# Tuning an antibody Fv against a UBP-type domain

The target was a UBP-type domain-containing protein, possibly just one domain of it: MAKVVGIGPNPALDQHLALVREVVPRTPQGCEECLITGTPWLHLRLCLTCGHVGCCDSSPMKHASKHAHAVRHPIARSFEPGETWRWCYVHQAYV

The starting binder was an antibody Fv: VH: EVQLVQSGAEVKKPGSSVKVSCKASGYNSSGLVISWVRQAPGQGLEWMGVIFIKYGLTNYAQKFQGRVTITADESTSTAYMELSSLRSEDTAVYYCARRYFLGEDRAWYWGQGTLVTVSS VL: NFMLTQPHSVSESPGKTVTISCTRSSGDIGDVYVQWYQQRPGSAPTTVIYESNKRPSGVPDRFSGSIDSSSNSASLTISGLKTEDEADYYCQSVDEDTDSWVFGGGTKLTVL

Here is the predicted structure of the unmutated complex.
């Protein structure tokens, strides 16, 4: 359920978007931690603050959300082919 | 045909450091992960840490945090494990193992081991 | 953090089948991969199973790996036992909280 208040386009912007930078994916081949540990992932997320590539919350290890909380980088986008949506881990919402 | 070759055996005194090398011949280093495991005489396997060579990314076992440093030279596909403040309990065979995630076979393959003896 | 528990020793006759268990004390063993390593006396370990049920090149198909979610365990099964299979066997997995390797205590397999 969207939390937009009282209008069509969402006028309230997630303040965490101020942390978004142009980033280069650090490990374009997969989840950074899973590549090291040899553990499986399902889908990938790209941290838009530092370029960390981590596994999604449906993955056993959940490295993307762990990264977001550990280093306070709450904005990630899908790193799956053809997907452009962004997610805020603090607000638990698309942005 | 990919070989892991570790440096030779070492005898060390308590309080000193040791640095063991592990060269992964025949790989481009882009997909190369090196893990370090030791085995004291008559004991099981004990994990020490790991490095992703291309990016220099490391993770260490908590027991060794502060005493172990794992580094790599990407140009030679060589990883190094340095253990400081040696004690007699650090006497063990030190193994490296590599995983190459760019291939179909993603198993860990082990080096021959390096005996480090710490004695006064 | 968790433990991986293996029997201390198992024995079986040539030609028979043995199963070595690896039980995880907490968390779900099926959420991560399990590796199995063989170590003959005086030798470095070698991988016989990776990613829970896959064999590296050169490992015979009489070695197999499986996961049982109900008992929270992994198993290494060796059929058609040969005297050359006499070795120590270690399971290994990853602690998802620390990204650390965890080894089982090892199992000595004797082929009588």
């Amino acid at each position: 359920m969207a939390k937009v208040v009282g209008i069509g386009p969402n006028p309230a912007l997630d303040q965490h978007l101020a942390l978004v930078r142009e980033v280069v994916p650090r490990t374009p081949q997969g989840c950074e931690e899973c590549l090291i540990t040899g553990t499986p992932w399902l889908h990938l997320r790209l941290c838009l603050t530092c370029g960390h590539v981590g596994c999604c919350d449906s993955s056993p290890m959940k490295h993307a959300s762990k990264h977001a909380h550990a280093v306070r980088h709450p904005i990630a986008r899908s790193f799956e082919p053809g997907e452009t949506w962004r997610w805020c881990y603090v607000h638990q919402a698309y942005v | 045909e990919v070989q892991l070759v570790q440096s030779g055996a070492e005898v060390k005194k308590p309080g000193s450091s040791v640095k063991v090398s592990c060269k992964a011949s025949g790989y481009n280093s882009s997909g190369l992960v090196i893990s370090w495991v030791r085995q004291a005489p008559g004991q099981g396997l004990e994990w020490m840490g790991v490095i992703f060579i291309k990016y220099g990314l490391t993770n260490y076992a908590q027991k060794f945090q502060g005493r172990v440093t794992i580094t790599a030279d990407e140009s030679t596909s060589t990883a190094y494990m340095e253990l400081s403040s040696l004690r007699s309990e650090d006497t063990a065979v030190y193994y490296c193992a590599r995983r190459y995630f760019l291939g179909e076979d993603r198993a860990w393959y082990w080096g021959q081991g390096t005996l480090v003896t710490v004695s006064s | 953090n968790f433990m991986l528990t293996q029997p201390h020793s198992v024995s079986e006759s040539p030609g028979k089948t043995v199963t070595i268990s690896c039980t995880r004390s907490s968390g779900d063993i099926g959420d991560v991969y399990v590796q199995w390593y063989q170590q003959r006396p005086g030798s470095a370990p070698t991988t016989v199973i990776y990613e829970s049920n896959k064999r590296p090149s050169g490992v015979p198909d009489r070695f197999s790996g499986s996961i049982d979610s109900s008992s929270n365990s992994a198993s290494l099964t060796i059929s058609g036992l040969k005297t050359e299979d006499e070795a120590d066997y270690y399971c290994q997995s990853v602690d998802e909280d620390t990204d650390s390797w965890v080894f089982g205590g090892g199992t000595k397999l004797t082929v009588l």

The site centered on the target's short E32–T37 helix, with its hydrophobic L35 and I36, flanked by the loops R26–Q29 and G38–P40. P60, M61, H63 and K66 formed an adjoining patch. The heavy chain covered the stretch from R26 to I36, and the light chain took T37 onward.

Binder residues carry the prefix H: or L: and are numbered sequentially along each chain; target residues have no prefix. All structures and outcomes here were computed, not measured. Each mutant was made from and compared with the reference, the best design up to that point.

## The light chain at T37–P40

L:V94S came out behind in the prediction and was dropped. This CDR-L3 valine had rested against T37 and T39, whereas the serine mutant could not be placed reliably on the target. Lost nonpolar contact is a plausible cause.

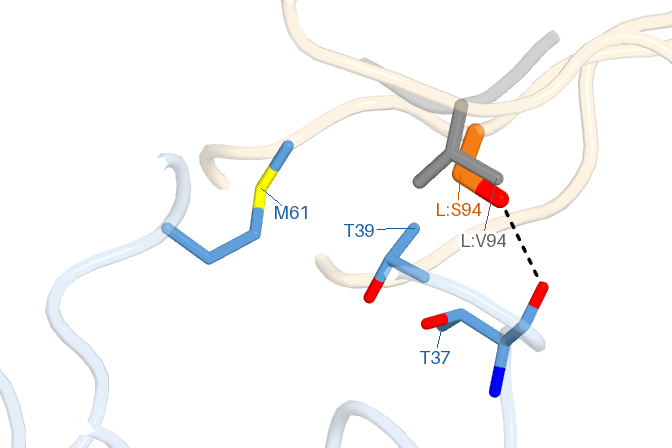
L:V94S near T37, T39 and M61, with the old side chain gray, the new one orange and target residues blue. In every panel, a dashed line is a polar contact in that particular model; the text counts only contacts that most of the models share.

L:Y33L was predicted to be neutral, so the tyrosine stayed. Leucine preserved this CDR-L1 position's contact with P40, while a few contacts shifted elsewhere.

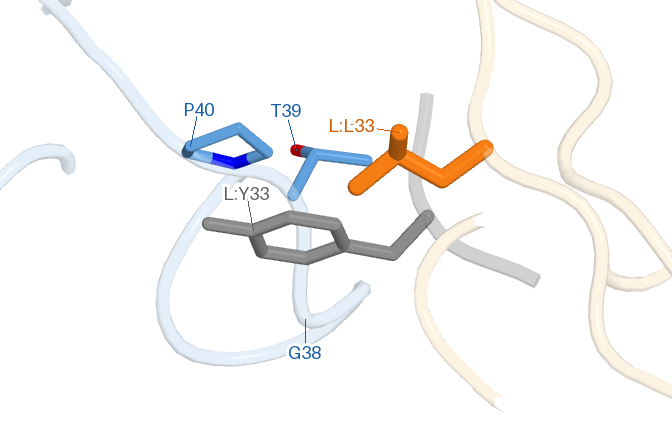
L:Y33L beside the target's G38, T39 and P40.

L:Y33T came out level and was not kept either. Threonine also reached P40, suggesting that this contact did not require an aromatic ring.

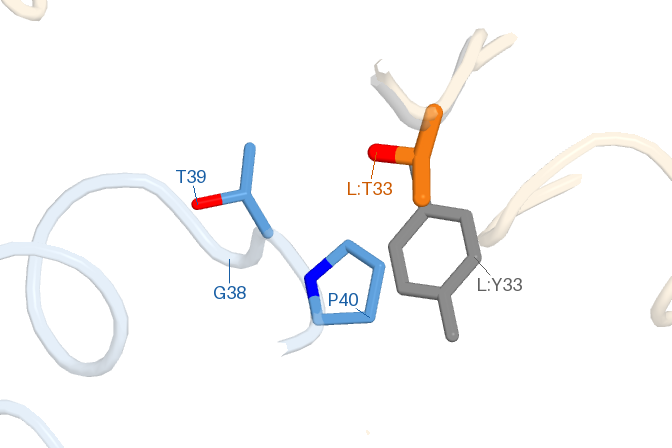
L:Y33T beside the target's G38, T39 and P40.

## Around L35, I36 and T37

H:F52L came out far ahead in the prediction and became the reference. In CDR-H2, phenylalanine had touched both L35 and I36, while leucine touched only I36. The contacts alone do not explain the gain, though a smaller, more adaptable hydrophobe may fit the helix better.

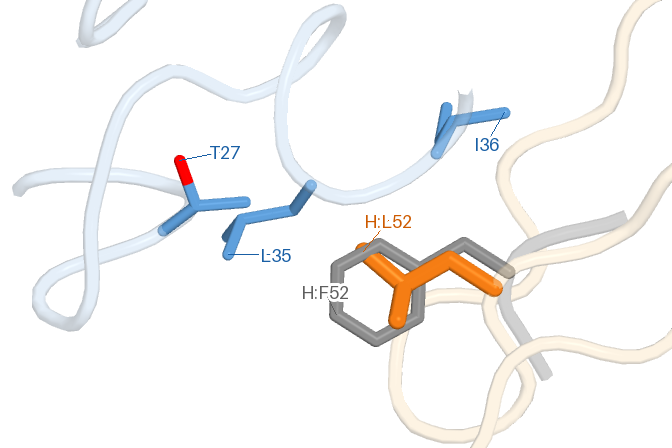
H:F52L with the target's T27, L35 and I36.

H:L102I + L:Y33D + L:V94A was predicted to be strongly deleterious and was discarded. The original residues had grazed Q29, covered P40 and met T37 and T39, respectively; the mutant had no dependable binding geometry. A charge beside P40 or less bulk beside T37 could have hurt, but neither was tested alone.

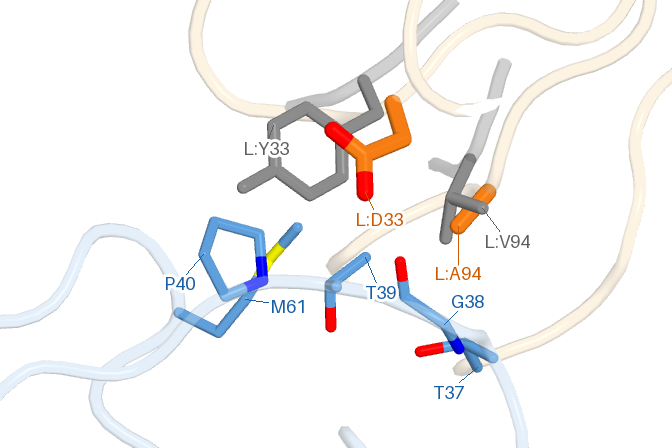
L:Y33D and L:V94A near the target's T37–P40 and M61.

H:R99L + L:V94T + L:E96F fell far behind in the prediction, leaving the reference unchanged. H:R99 had hydrogen-bonded to the backbone of L35, L:V94 had met T37 and T39, and L:E96 had lain against M61 with its own backbone bonded to K66. No trustworthy complex emerged, and the blame cannot be divided among the three.

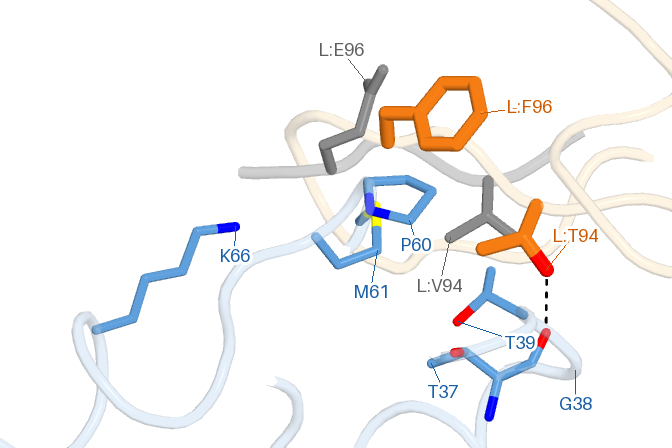
L:E96F and L:V94T near the target's T37, T39, M61 and K66.

For H:L52N, the prediction was strongly deleterious, and leucine stayed. Its contact with I36 gave way to an uncertain placement of the whole binder. Asparagine is close to leucine in size but polar, so this position probably needed hydrophobicity as well as fit.

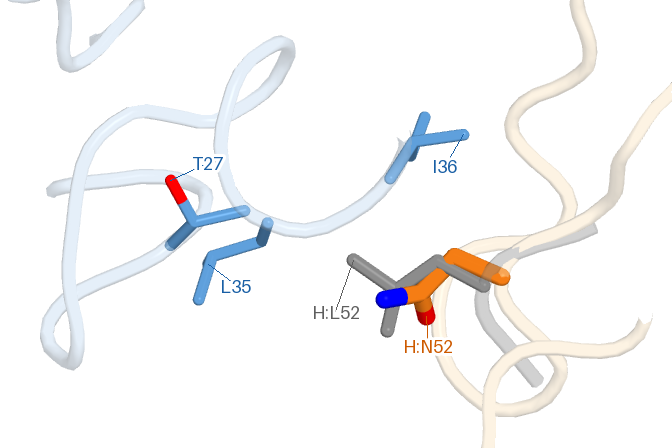
H:L52N with the target's T27, L35 and I36.

## H63 and the ends of the central helix

L:D99E came out behind in the prediction and was set aside. Both acids hydrogen-bonded to H63, but the longer glutamate leaned on M61 instead of T37. Leaving the central helix may have cost more than a new contact between H:L57 and I36 returned.

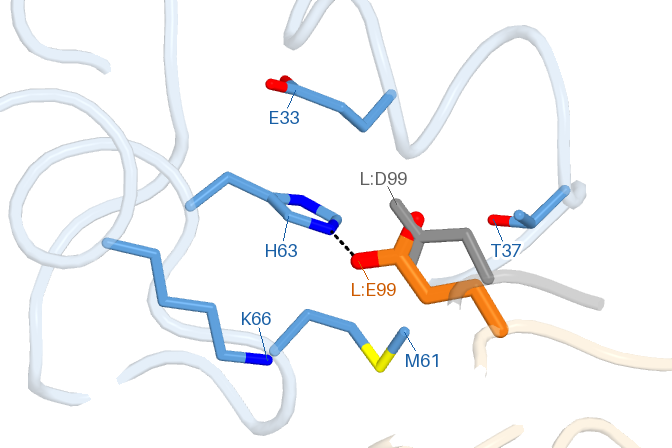
L:D99E among the target's E33, T37, M61, H63 and K66.

H:L57I + H:G103S + H:D105S was predicted to make no real difference and was not adopted. Isoleucine kept leucine's contact with E32 and added I36, with no evident net benefit. Neither CDR-H3 position engaged the target consistently, before or after.

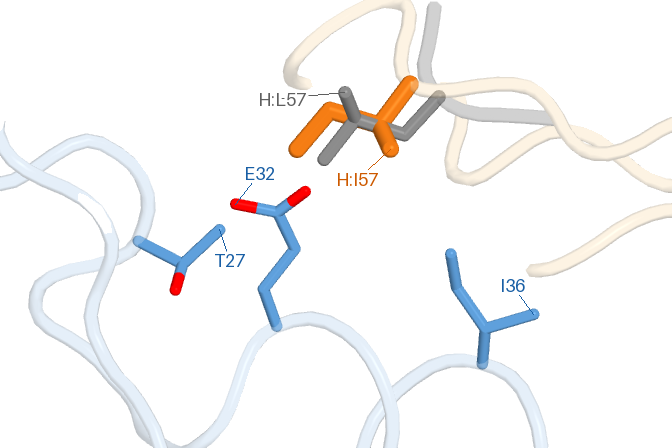
H:L57I near the target's T27, E32 and I36.

H:L57I + L:V94P + L:D99T was predicted to be beneficial, and all three were carried forward. H:I57 still met E32, proline kept T37 but left T39, and threonine exchanged H63 for E33 while staying on T37. Elsewhere, H:K54 gained a hydrogen bond to Q29, H:L52 reached L35 and H:Y55 reached P28, while H:V33 eased off I36 and L:E96 lost its bond to K66. Since H:L57I had just appeared in a neutral mutant, the light-chain pair is the likelier source, although no mutation was isolated.

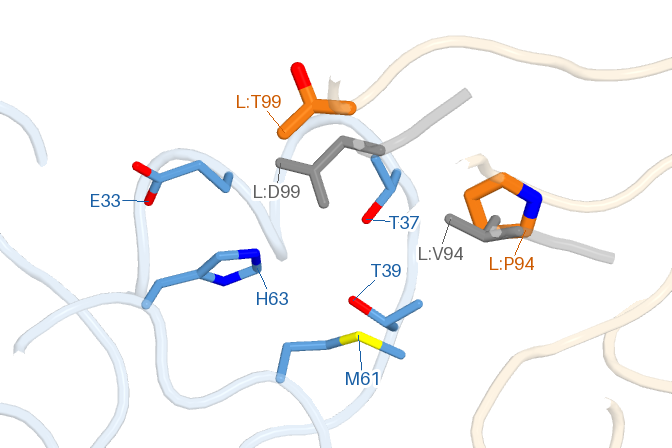
L:D99T and L:V94P near the target's E33, T37, T39 and H63.

## The helix backbone and the R26–Q29 loop

H:R99G landed far behind in the prediction, so arginine was retained. In the reference, this CDR-H3 residue hydrogen-bonded to the backbones of both L35 and I36. Glycine made no lasting contact, and the bond from H:K54 to Q29 disappeared too. Carbonyls at a helix's C-terminal end often lack partners, which may explain the value of a long, positively charged donor here.

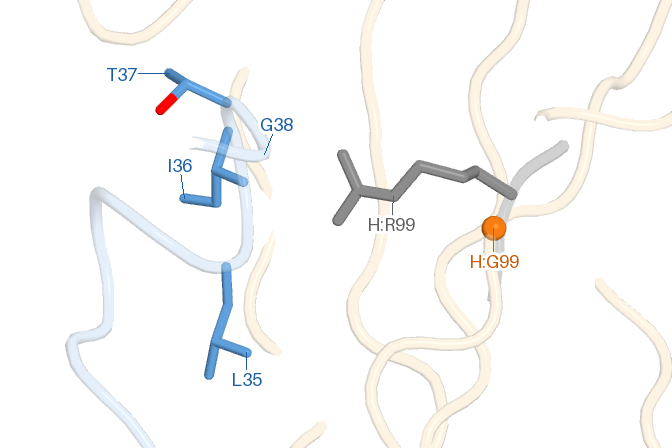
H:R99G beside the target's L35–G38.

H:L52I + H:Y55S was predicted to be deleterious and was dropped. Isoleucine maintained contact with L35 and I36. Tyrosine, however, had lain against T27 and P28 and hydrogen-bonded to Q29, whereas serine only brushed R26 and T27. H:K54 and H:L102 also let go of Q29. A looser hold on this loop may have outweighed new hydrogen bonds to C34 and H63, though isoleucine's shape could also have mattered.

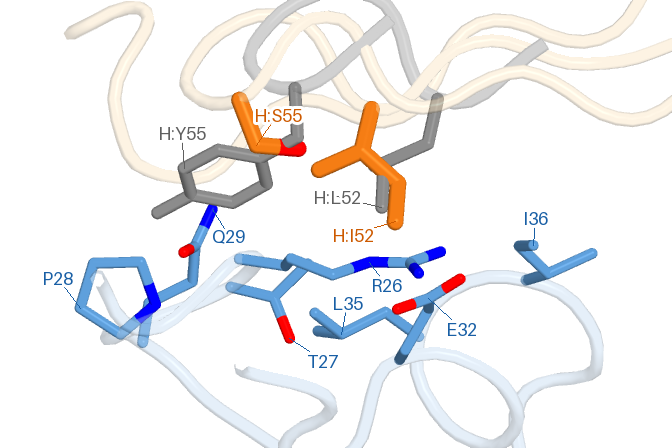
H:L52I and H:Y55S near the target's R26–Q29, L35 and I36.

With H:R99L + L:D97Y, the design came out far behind in the prediction, and the reference held. Leucine touched G38, but its side chain could not replace arginine's bonds to L35 and I36. L:D97 had only skimmed K66, and tyrosine found no steady partner. Given the glycine result, losing arginine was probably the main cost, despite some new contacts elsewhere.

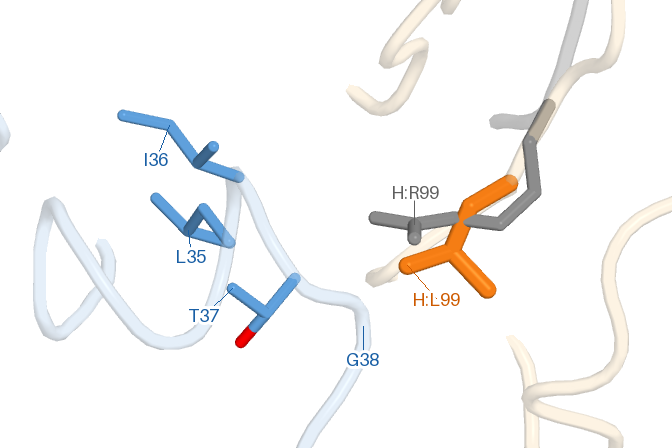
H:R99L beside the target's L35–G38.

## The CDR3 loops at T37, L35 and Q29

L:E96L + L:T99Q was predicted to be strongly deleterious and went no further. Leucine kept M61 and added T37, glutamine kept E33 and T37, and H:V50 lost I36. These modest changes do not readily explain so large a drop.

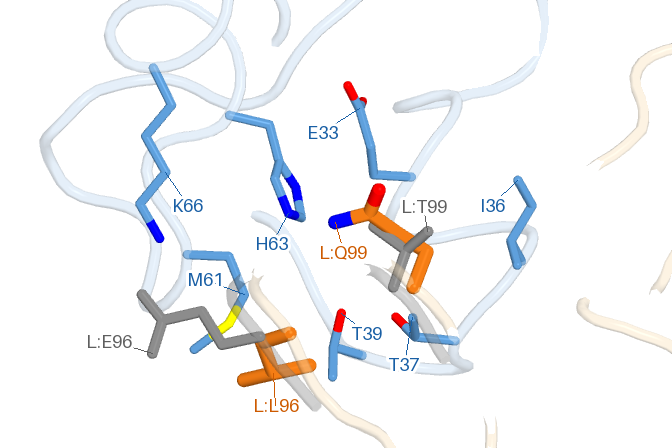
L:T99Q and L:E96L near the target's E33, I36, T37, M61 and H63.

H:F101L tied with the reference in the prediction, and phenylalanine remained. Either side chain covered L35, so a nonaromatic hydrophobe seemed sufficient, even though H:V50 again lost I36.

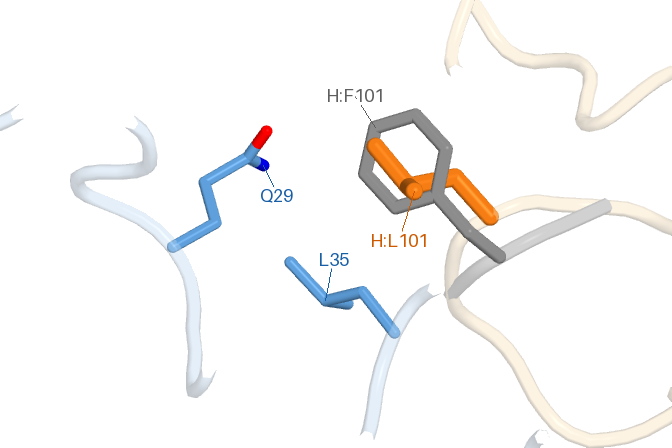
H:F101L with the target's Q29 and L35.

H:V33A + H:F101W + H:L102K came out far behind in the prediction and was rejected. H:V33 had been only marginally in contact, as was alanine, but tryptophan left L35 and lysine left Q29. Although other contacts formed, H:R99 lost its bond to the L35 backbone. Added bulk and charge may together have disturbed CDR-H3.

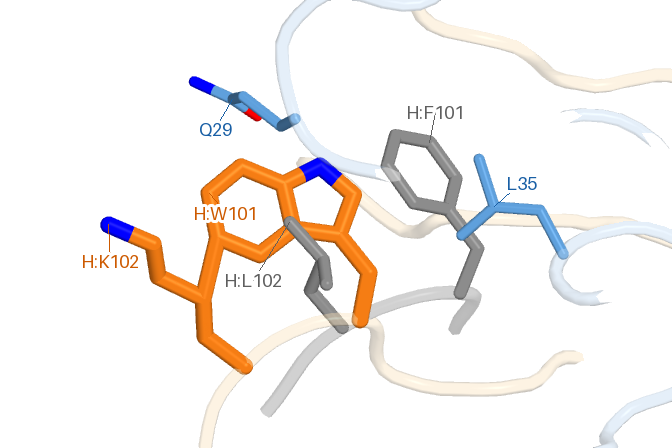
H:F101W and H:L102K with the target's Q29 and L35.

H:I57L + L:W101F came out ahead in the prediction, and both were kept. The restored leucine met E32 as isoleucine had. Phenylalanine settled against T37, where tryptophan had made no stable target contact, and L:E96 gained hydrogen bonds to T37 and T39. The smaller ring may have let CDR-L3 sit closer, though it was not tested alone.

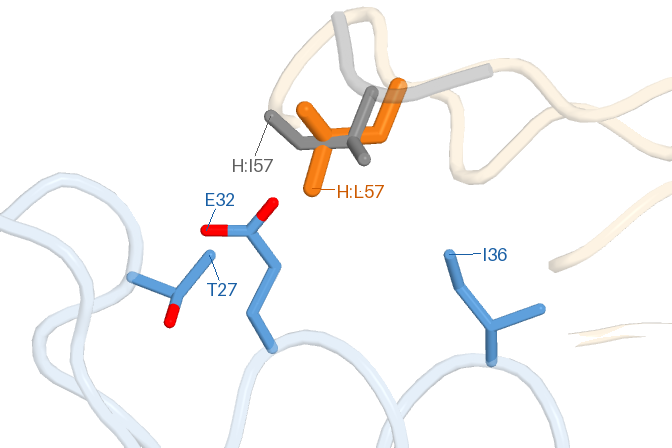
H:I57L near the target's T27, E32 and I36.

## The whole interface

That mutant was the best overall, far ahead of the start in the prediction. It carried H:F52L + L:V94P + L:D99T + L:W101F: VH: EVQLVQSGAEVKKPGSSVKVSCKASGYNSSGLVISWVRQAPGQGLEWMGVILIKYGLTNYAQKFQGRVTITADESTSTAYMELSSLRSEDTAVYYCARRYFLGEDRAWYWGQGTLVTVSS VL: NFMLTQPHSVSESPGKTVTISCTRSSGDIGDVYVQWYQQRPGSAPTTVIYESNKRPSGVPDRFSGSIDSSSNSASLTISGLKTEDEADYYCQSPDEDTTSFVFGGGTKLTVL

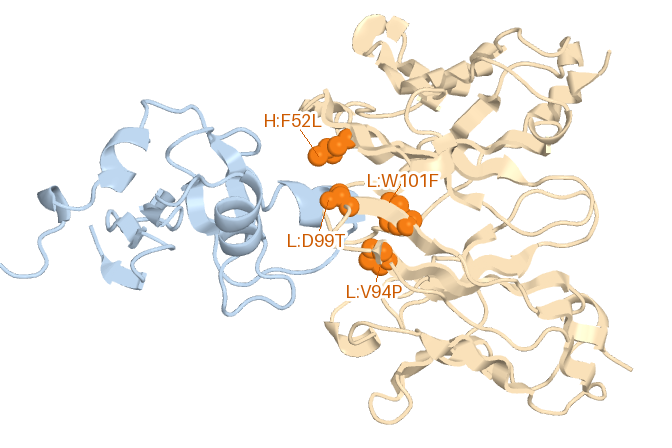
The final complex, with the target pale blue, the binder pale orange and side chains that differ from the start as orange spheres.

On the heavy chain, the predictions favored a medium-sized hydrophobe, H:L52, against L35 and I36, and an arginine, H:R99, bonding to their backbones. Phenylalanine or asparagine at the first position was far less favorable, as was every mutant lacking the arginine. H:V50, H:L57 and H:F101 completed the cover of the helix, with leucine tolerated in place of H:F101, while H:K54 and H:Y55 supplied hydrogen bonds to Q29.

On the light chain, where the evidence came mostly from combinations, the predictions favored nonpolar L:P94 and L:F101 at T37, a short L:T99 beside E33 and I36, and a polar L:E96 bonding to T37, T39 and H63. L:D97 added a modelled salt bridge to K66, and L:Y33 accepted smaller uncharged residues at P40. The predictions argued against serine in place of L:P94, longer side chains in place of L:T99 and, less certainly, hydrophobic replacements for L:E96.